How does a small helical protein grip a sheet where oily rings lie among charged and polar side chains? It has to cover greasy surface without leaving the nearby polar groups short of partners. The target here is a YwqK family toxin-antitoxin system antitoxin from Devosiaceae, possibly a single domain of it. All structures and binding effects below are computed, and none is measured.

Target sequence: MKPDISGAPDGPFRQVFANGVTAAEGEVCGGRKTGHWRHYFKDGSLQAEGEYRDDAPDGPWIWNRADGGRLQEGTFVEGKQSGLWRRWHAGGALMDEGLYEAGRRVGVWRSFGPGGEPRAEKRYRASPQE

The starting binder, a 66-residue minibinder: QSFSFSDAQLLFDLMMKLSNGEKEFTRSELKKLAKMSKSQFKQFLENFEPEQAKEIKKQVKEFKKQ

Co-folded model of the target and the binder:
Amino acid sequence: MKPDISGAPDGPFRQVFANGVTAAEGEVCGGRKTGHWRHYFKDGSLQAEGEYRDDAPDGPWIWNRADGGRLQEGTFVEGKQSGLWRRWHAGGALMDEGLYEAGRRVGVWRSFGPGGEPRAEKRYRASPQE
Amino acid sequence: QSFSFSDAQLLFDLMMKLSNGEKEFTRSELKKLAKMSKSQFKQFLENFEPEQAKEIKKQVKEFKKQ
Repeated sequence: MKPDISGAPDGPFRQVFANGVTAAEGEVCGGRKTGHWRHYFKDGSLQAEGEYRDDAPDGPWIWNRADGGRLQEGTFVEGKQSGLWRRWHAGGALMDEGLYEAGRRVGVWRSFGPGGEPRAEKRYRASPQE
Repeated sequence: QSFSFSDAQLLFDLMMKLSNGEKEFTRSELKKLAKMSKSQFKQFLENFEPEQAKEIKKQVKEFKKQ
């Protein structure tokens, strides 16, 4: 559930699921998400955690799987994926990793199977021509 | 083509919806997805589990038929 915070007062904000479990919490400023935020699944486990700037994710973020374990980690800069991004299989093995630059994959991305076995390398362009 | 804050918001919003089992994308979200080039869309979909990517493709295809 995406919280509607457009009319919320500045300061701490918390939204709950119908079952009373916290769905999201963080700071609001000017009707927009700001600062540190946590998002939860209906069972109360952490779904995602990181920072917002003016409703946009900004800085480092983590995402967890609903069935347990880490799903993804990465950073947003100026509203775009940036730097090292990694994902994991449900069993905990690394699924893939590589770099983003200005919201686009760049360089070599490596992928792995659920047992950690290397699978593929894919090279992305560093930037568009001209 | 310049990138904007909406790129991260679109990615984030769809990641959160699909992780919660929510499949109701807004018209605005579908319009943004439909405007992506083939290569942009393919790269965008790599952020999702295969079954999630399949759902996104399905809804964008249906949106484009209208």

Every edit is made in the binder, and each mutant is compared with its parent, the best design so far.

What happens with p.Met15Pro/p.Met16Trp/p.Gln43Leu? Computed binding goes down sharply, and no reliable pose emerges. In the parent's first helix, Met15 rests on target Trp63 and Met16 on target His39, Gln47 and Ala48, while Gln43 only grazes the target. Proline may disrupt the helix and tryptophan may crowd the sheet, but their effects cannot be separated.

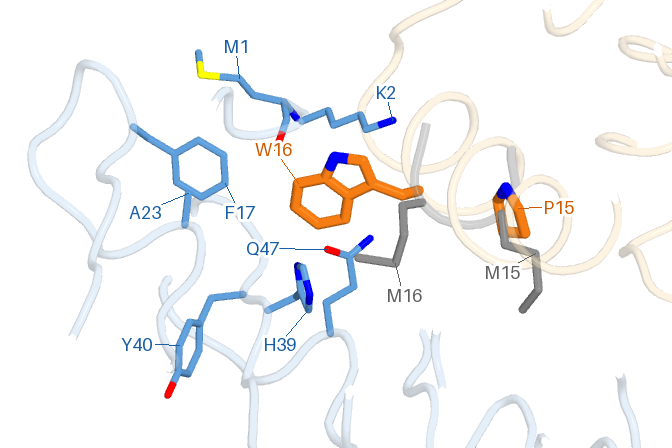
The edits p.Met15Pro/p.Met16Trp are overlaid on the parent's pose near target His39 and Gln47, with old side chains gray, new ones orange and target residues blue. These views use one predicted model apiece and draw its polar contacts as dashes; the text goes by what most predictions agree on, which may be fewer bonds.

How does p.Phe3Leu/p.Ser19Ala/p.Glu46Lys fare? It is predicted to weaken binding, again without a trustworthy pose. The parent's Phe3 lies against target Lys80 and Arg104, and Ser19 makes little contact. Glu46 forms salt bridges with target Arg105 and Lys122 and hydrogen bonds with Arg87 and Tyr124, so putting a positive charge there is the likeliest cause.

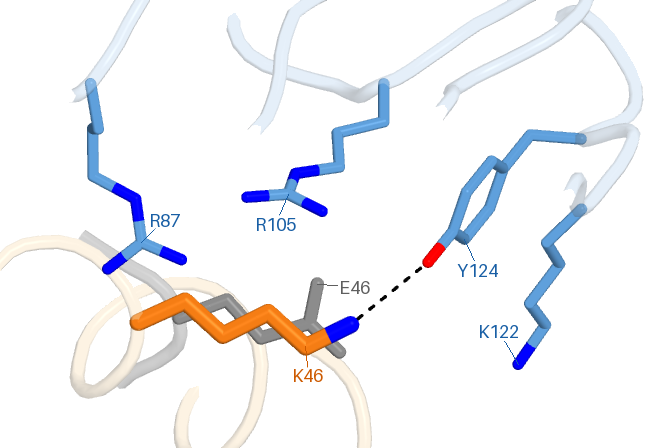
The edit p.Glu46Lys is shown with target Arg87, Arg105, Lys122 and Tyr124.

Does p.Gln9Lys alone make a difference? It is expected to help, and this mutant becomes the parent. Old and new side chains both merely brush target Asp55 and Pro57. Attraction to the acidic loop is plausible, though no new contact explains the gain.

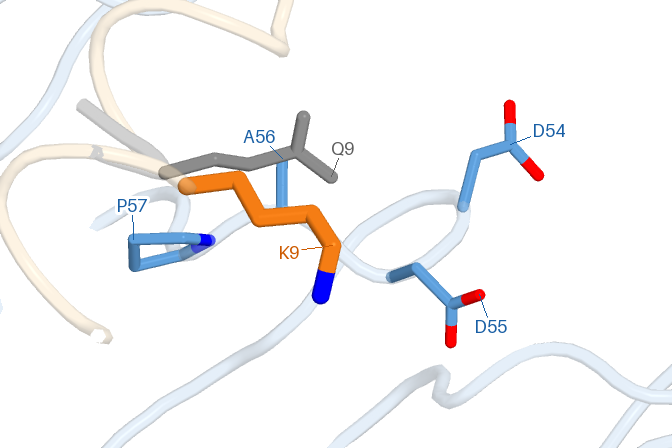
The edit p.Gln9Lys is shown beside target Asp54, Asp55, Ala56 and Pro57.

What about p.Phe3Leu/p.Ser19Thr/p.Asn20Ala? Computed binding goes up greatly, and all three edits are carried forward. Where Phe3 leaned on target Glu78 in this parent, Leu3 settles against Gly103 and makes backbone-mediated hydrogen bonds with Lys80 and Ala102. Thr19 keeps serine's hydrogen bond to target Gln47, and with its extra methyl group also reaches Trp63 and Leu71. Binder Met16 now meets Trp63 too. Ala20 remains peripheral, though alanine generally favors a helix. Any of these may contribute.

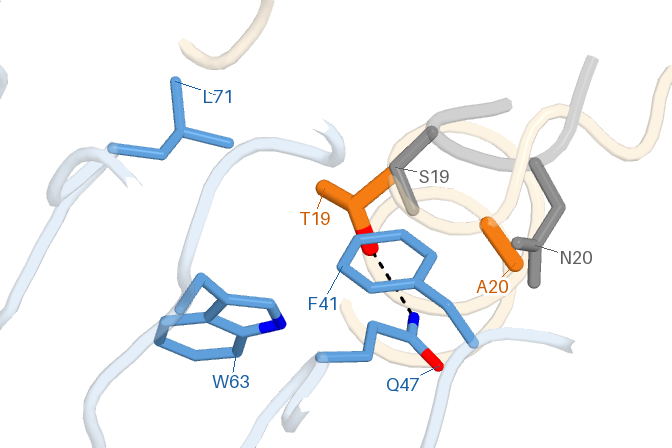
The edits p.Ser19Thr/p.Asn20Ala are shown with target Phe41, Gln47, Trp63 and Leu71.

Next, what does p.Ala20Asn/p.Gln43Glu do? It is predicted to be very harmful. Glu43 gains a salt bridge with target Arg104, and Asn20 touches as little as alanine did. However, binder Phe12 leaves target Phe76, and Met16 and Thr19 leave Trp63. The new ion pair apparently cannot make up for looser packing along the helix.

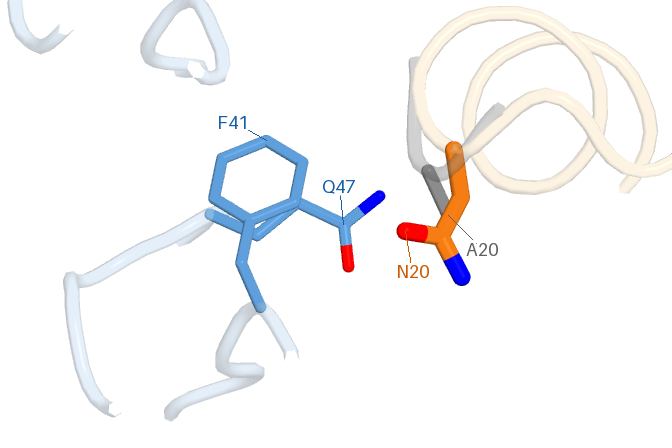
The edit p.Ala20Asn is shown near target Phe41 and Gln47.

How does the parent respond to p.Gln1Glu/p.Leu3Met/p.Ala20Gly? These edits are expected to hurt badly. Glu1 loses the hydrogen bond that Gln1 made with target Arg104, and Met3 holds none of leucine's contacts. Binder Met16 and Thr19 again slip off target Trp63. A released N-terminus and a helix made floppier by glycine could both be responsible.

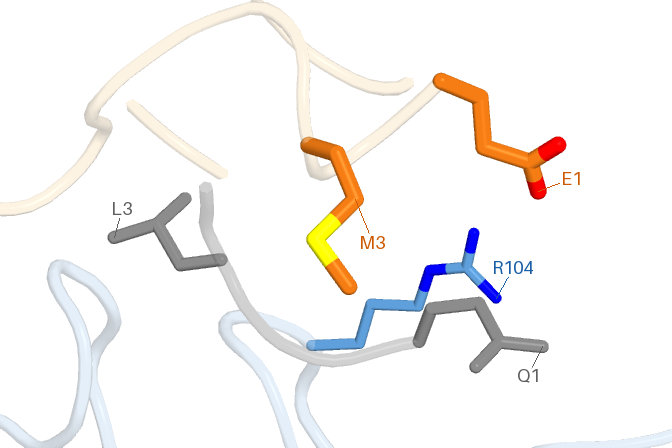
The edits p.Gln1Glu/p.Leu3Met are shown near target Arg104, with the parent overlaid on the new pose.

And p.Ser2Gly/p.Phe5Met? The pair is predicted to strengthen binding, giving a new parent. Met5 lies against target Lys80, which Phe5 hardly reached, and binder Met15 gains contact with target Trp85. Gly2, like serine, only skims target Ala102 and Arg104, but its flexibility may help the tail settle.

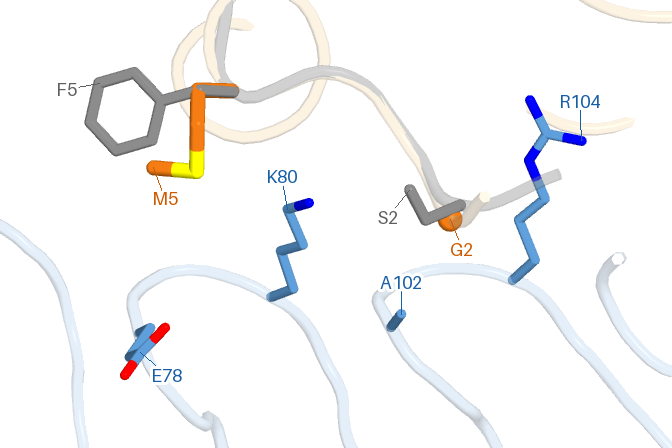
The edits p.Ser2Gly/p.Phe5Met are shown with target Glu78, Lys80, Ala102 and Arg104.

Does p.Ala20Met/p.Glu22Asp change anything? Computed binding stays about level, so the parent is retained. Met20 reaches target Phe17, Phe41 and Gln47, while Asp22 gives up a faint contact with target Met1. Extra packing at this edge brings no evident net reward.

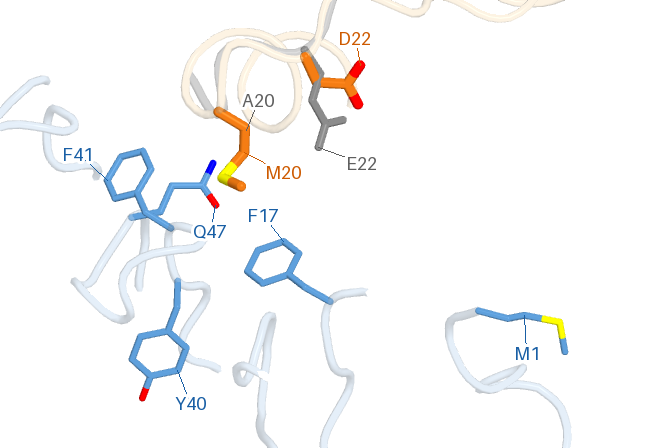
The edits p.Ala20Met/p.Glu22Asp are shown with target Met1, Phe17, Phe41 and Gln47.

What follows from p.Leu3Glu/p.Met5Asn/p.Phe12Ser? Computed binding goes down, and the pose shifts. The parent's Phe12 nestles among target Tyr52, Pro57, Trp61, Trp63 and Phe76, a hydrophobic patch that small, polar serine scarcely touches. Glu3 lets go of the target, and Asn5 leaves target Lys80. With so much contact lost together, no single edit can be blamed.

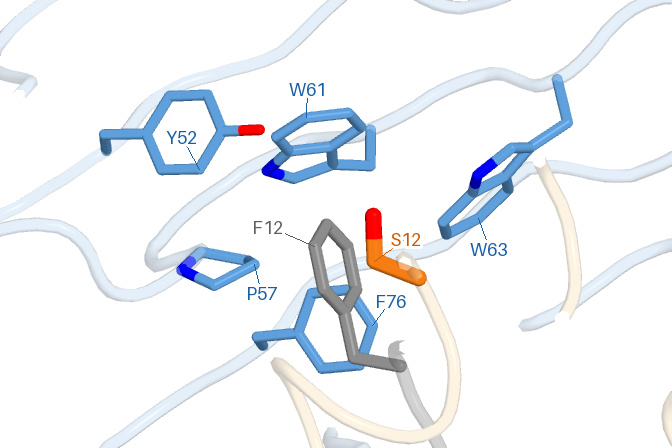
The edit p.Phe12Ser is shown among target Tyr52, Pro57, Trp61, Trp63 and Phe76.

How about p.Leu3Gln/p.Asp13Leu? It is predicted to weaken binding severely. Gln3 preserves leucine's contacts, whereas Leu13 cannot form aspartate's salt bridge with target Lys2. Binder Met5 also comes off target Lys80. The missing ion pair is the leading suspect, although it is not tested alone.

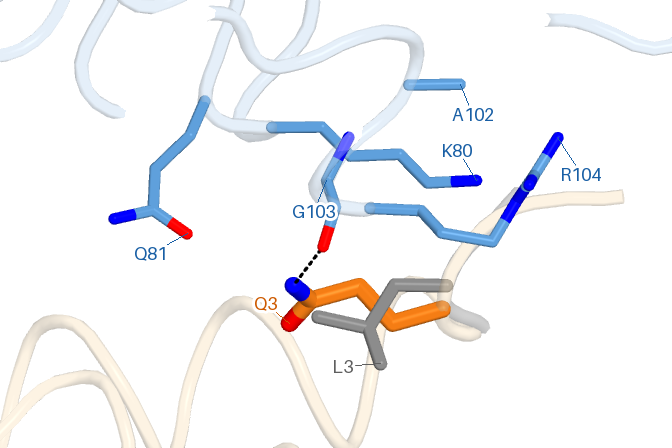
The edit p.Leu3Gln is shown with target Lys80, Ala102, Gly103 and Arg104.

What is the effect of p.Met5Ala by itself? It is predicted to be harmless, with no gain to displace the parent. Alanine largely gives up the packing on target Lys80, so that contact seems dispensable. The earlier gain may therefore owe more to Gly2, or to removing Phe5, than to methionine.

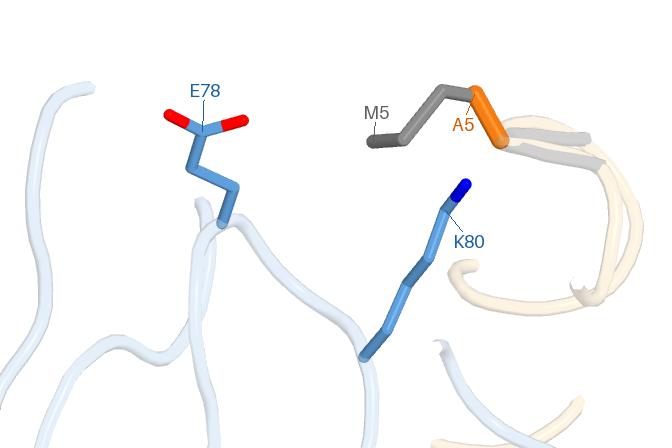
The edit p.Met5Ala is shown beside target Glu78 and Lys80.

Where does p.Ala8Ser/p.Leu11Ala lead? It is expected to hurt. Ser8 stays as lightly engaged as alanine, and Ala11 loses leucine's slight touch on target Gln81. Farther away, binder Met15 leaves target Trp85 and Glu49 loses its salt bridge with target Arg65. Residues with little direct contact may still help seat their neighbors.

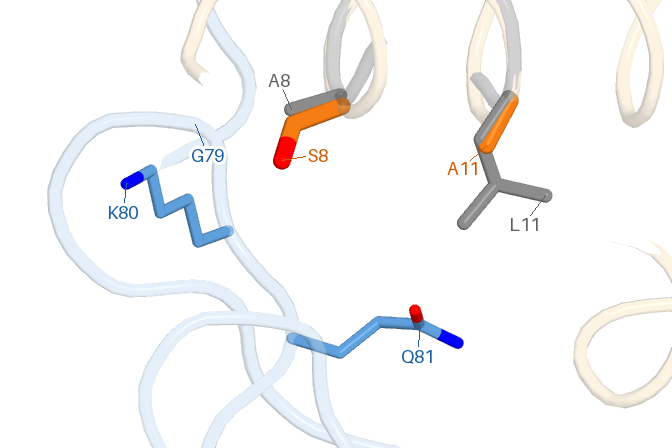
The edits p.Ala8Ser/p.Leu11Ala are shown near target Gly79, Lys80 and Gln81.

Does p.Gln1Arg/p.Glu22Asp matter? Computed binding is essentially unchanged, and the parent stays. Arg1 only grazes target Arg104, as Gln1 does in this parent, and Asp22 again drifts from target Met1. Both positions appear to lie at the fringe.

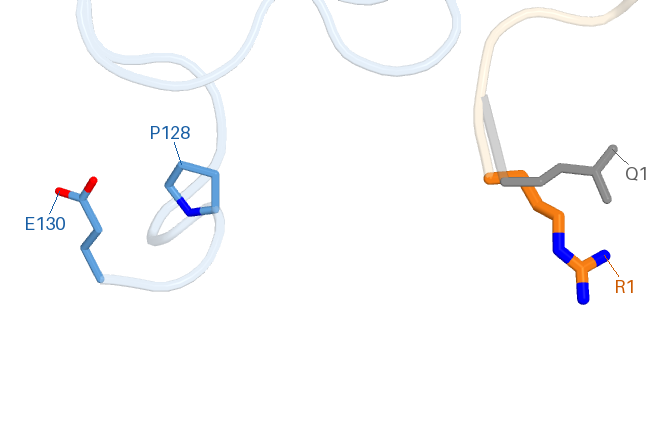
The edit p.Gln1Arg is shown near target Pro128 and Glu130.

What comes of p.Leu3Asn/p.Phe12Thr/p.Thr19Tyr? The combination is predicted to be roughly neutral and is not kept. Asn3 detaches, Thr12 holds target Pro57, Trp61 and Trp63 but loses Tyr52 and Phe76, and Tyr19 retains only Leu71. New contacts may compensate: binder Asp7 pairs with target Lys80, and Ala8 meets target Pro57 and Phe76. The parent's residues at these positions are evidently not the only workable set.

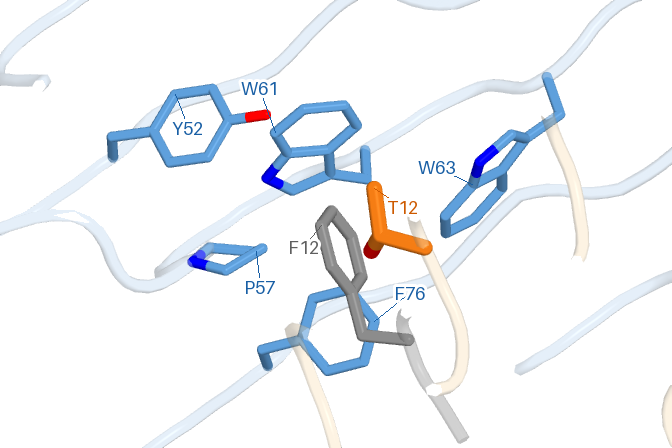
The edit p.Phe12Thr is shown among target Tyr52, Pro57, Trp61, Trp63 and Phe76.

How does p.Leu3Phe/p.Thr19Phe/p.Glu49Trp turn out? Computed binding drops steeply, and the binder moves. Phe3 finds no lasting contact, while Phe19 still covers target Trp63 and Leu71. Trp49 reaches target Trp63 but forfeits glutamate's salt bridge with Arg65, and binder Met16 loses contacts with target Gln47 and Ala48. The added bulk and lost charge may together unseat the helix.

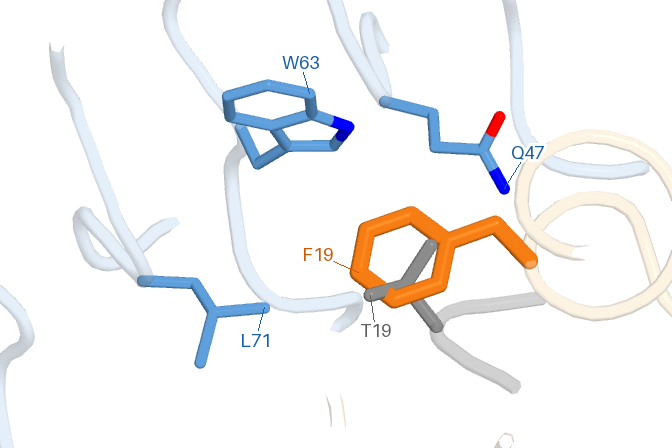
The edit p.Thr19Phe is shown with target Gln47, Trp63 and Leu71.

What does p.Phe12Leu/p.Phe48Trp bring? It is predicted to be strongly harmful. Leu12 touches the same target residues as phenylalanine, and Trp48, like Phe48, barely reaches target Arg87. Binder Leu3 trades its usual contacts for a backbone hydrogen bond with target Gly103. These changes do not readily explain so large a loss.

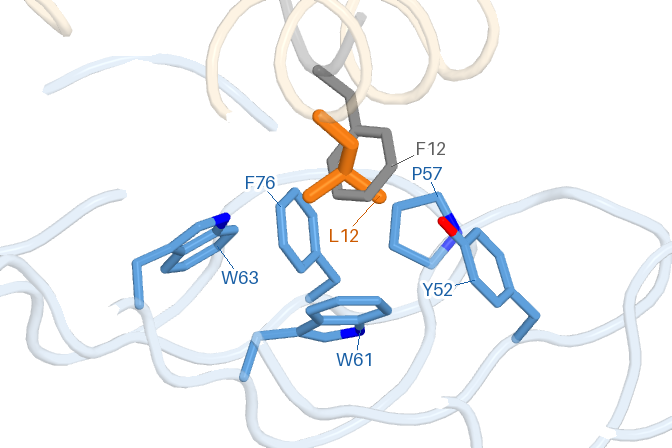
The edit p.Phe12Leu is shown among target Tyr52, Pro57, Trp61, Trp63 and Phe76.

The best design overall carries p.Ser2Gly/p.Phe3Leu/p.Phe5Met/p.Gln9Lys/p.Ser19Thr/p.Asn20Ala. It has a confidently modelled interface and is predicted to bind far better than the starting binder.

Final sequence: QGLSMSDAKLLFDLMMKLTAGEKEFTRSELKKLAKMSKSQFKQFLENFEPEQAKEIKKQVKEFKKQ

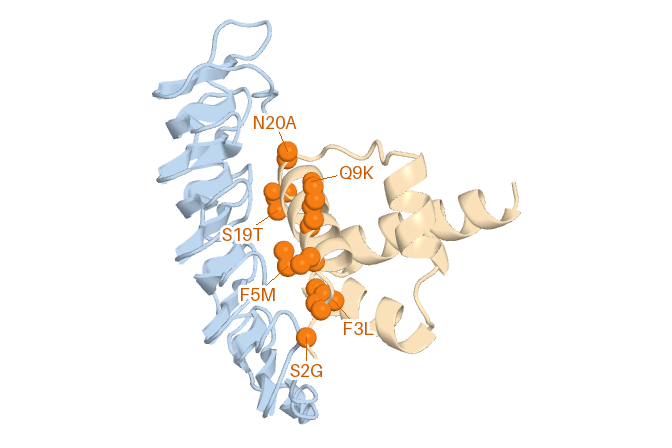
The final complex is shown with the target pale blue, the binder pale orange and side chains that differ from the start as orange spheres.

What, then, does this target want? The predictions favor a helix that lays hydrophobic side chains over the patch around target Trp63. Binder Phe12, Met15 and Met16 do this, joined by Thr19, which both packs and hydrogen-bonds to target Gln47. At the N-terminus they favor Leu3, with its backbone bonded to the target's loops, though positions 3, 12 and 19 can change together at little modelled cost. Lysine is preferred to glutamine at binder position 9, and alanine or methionine serves at positions 5 and 20.

Around that core, the predictions favor acids facing the target's bases: Asp13 with target Lys2, Glu46 with target Lys122 and Glu49 with target Arg65. Binder Asn47 adds hydrogen bonds to target Gln81 and Tyr100. Although the evidence comes from combined edits, the predictions argue against removing those acids, putting proline or glycine in the contact helix, adding several bulky rings at once, or gaining an outlying contact at the expense of packing on target Trp63.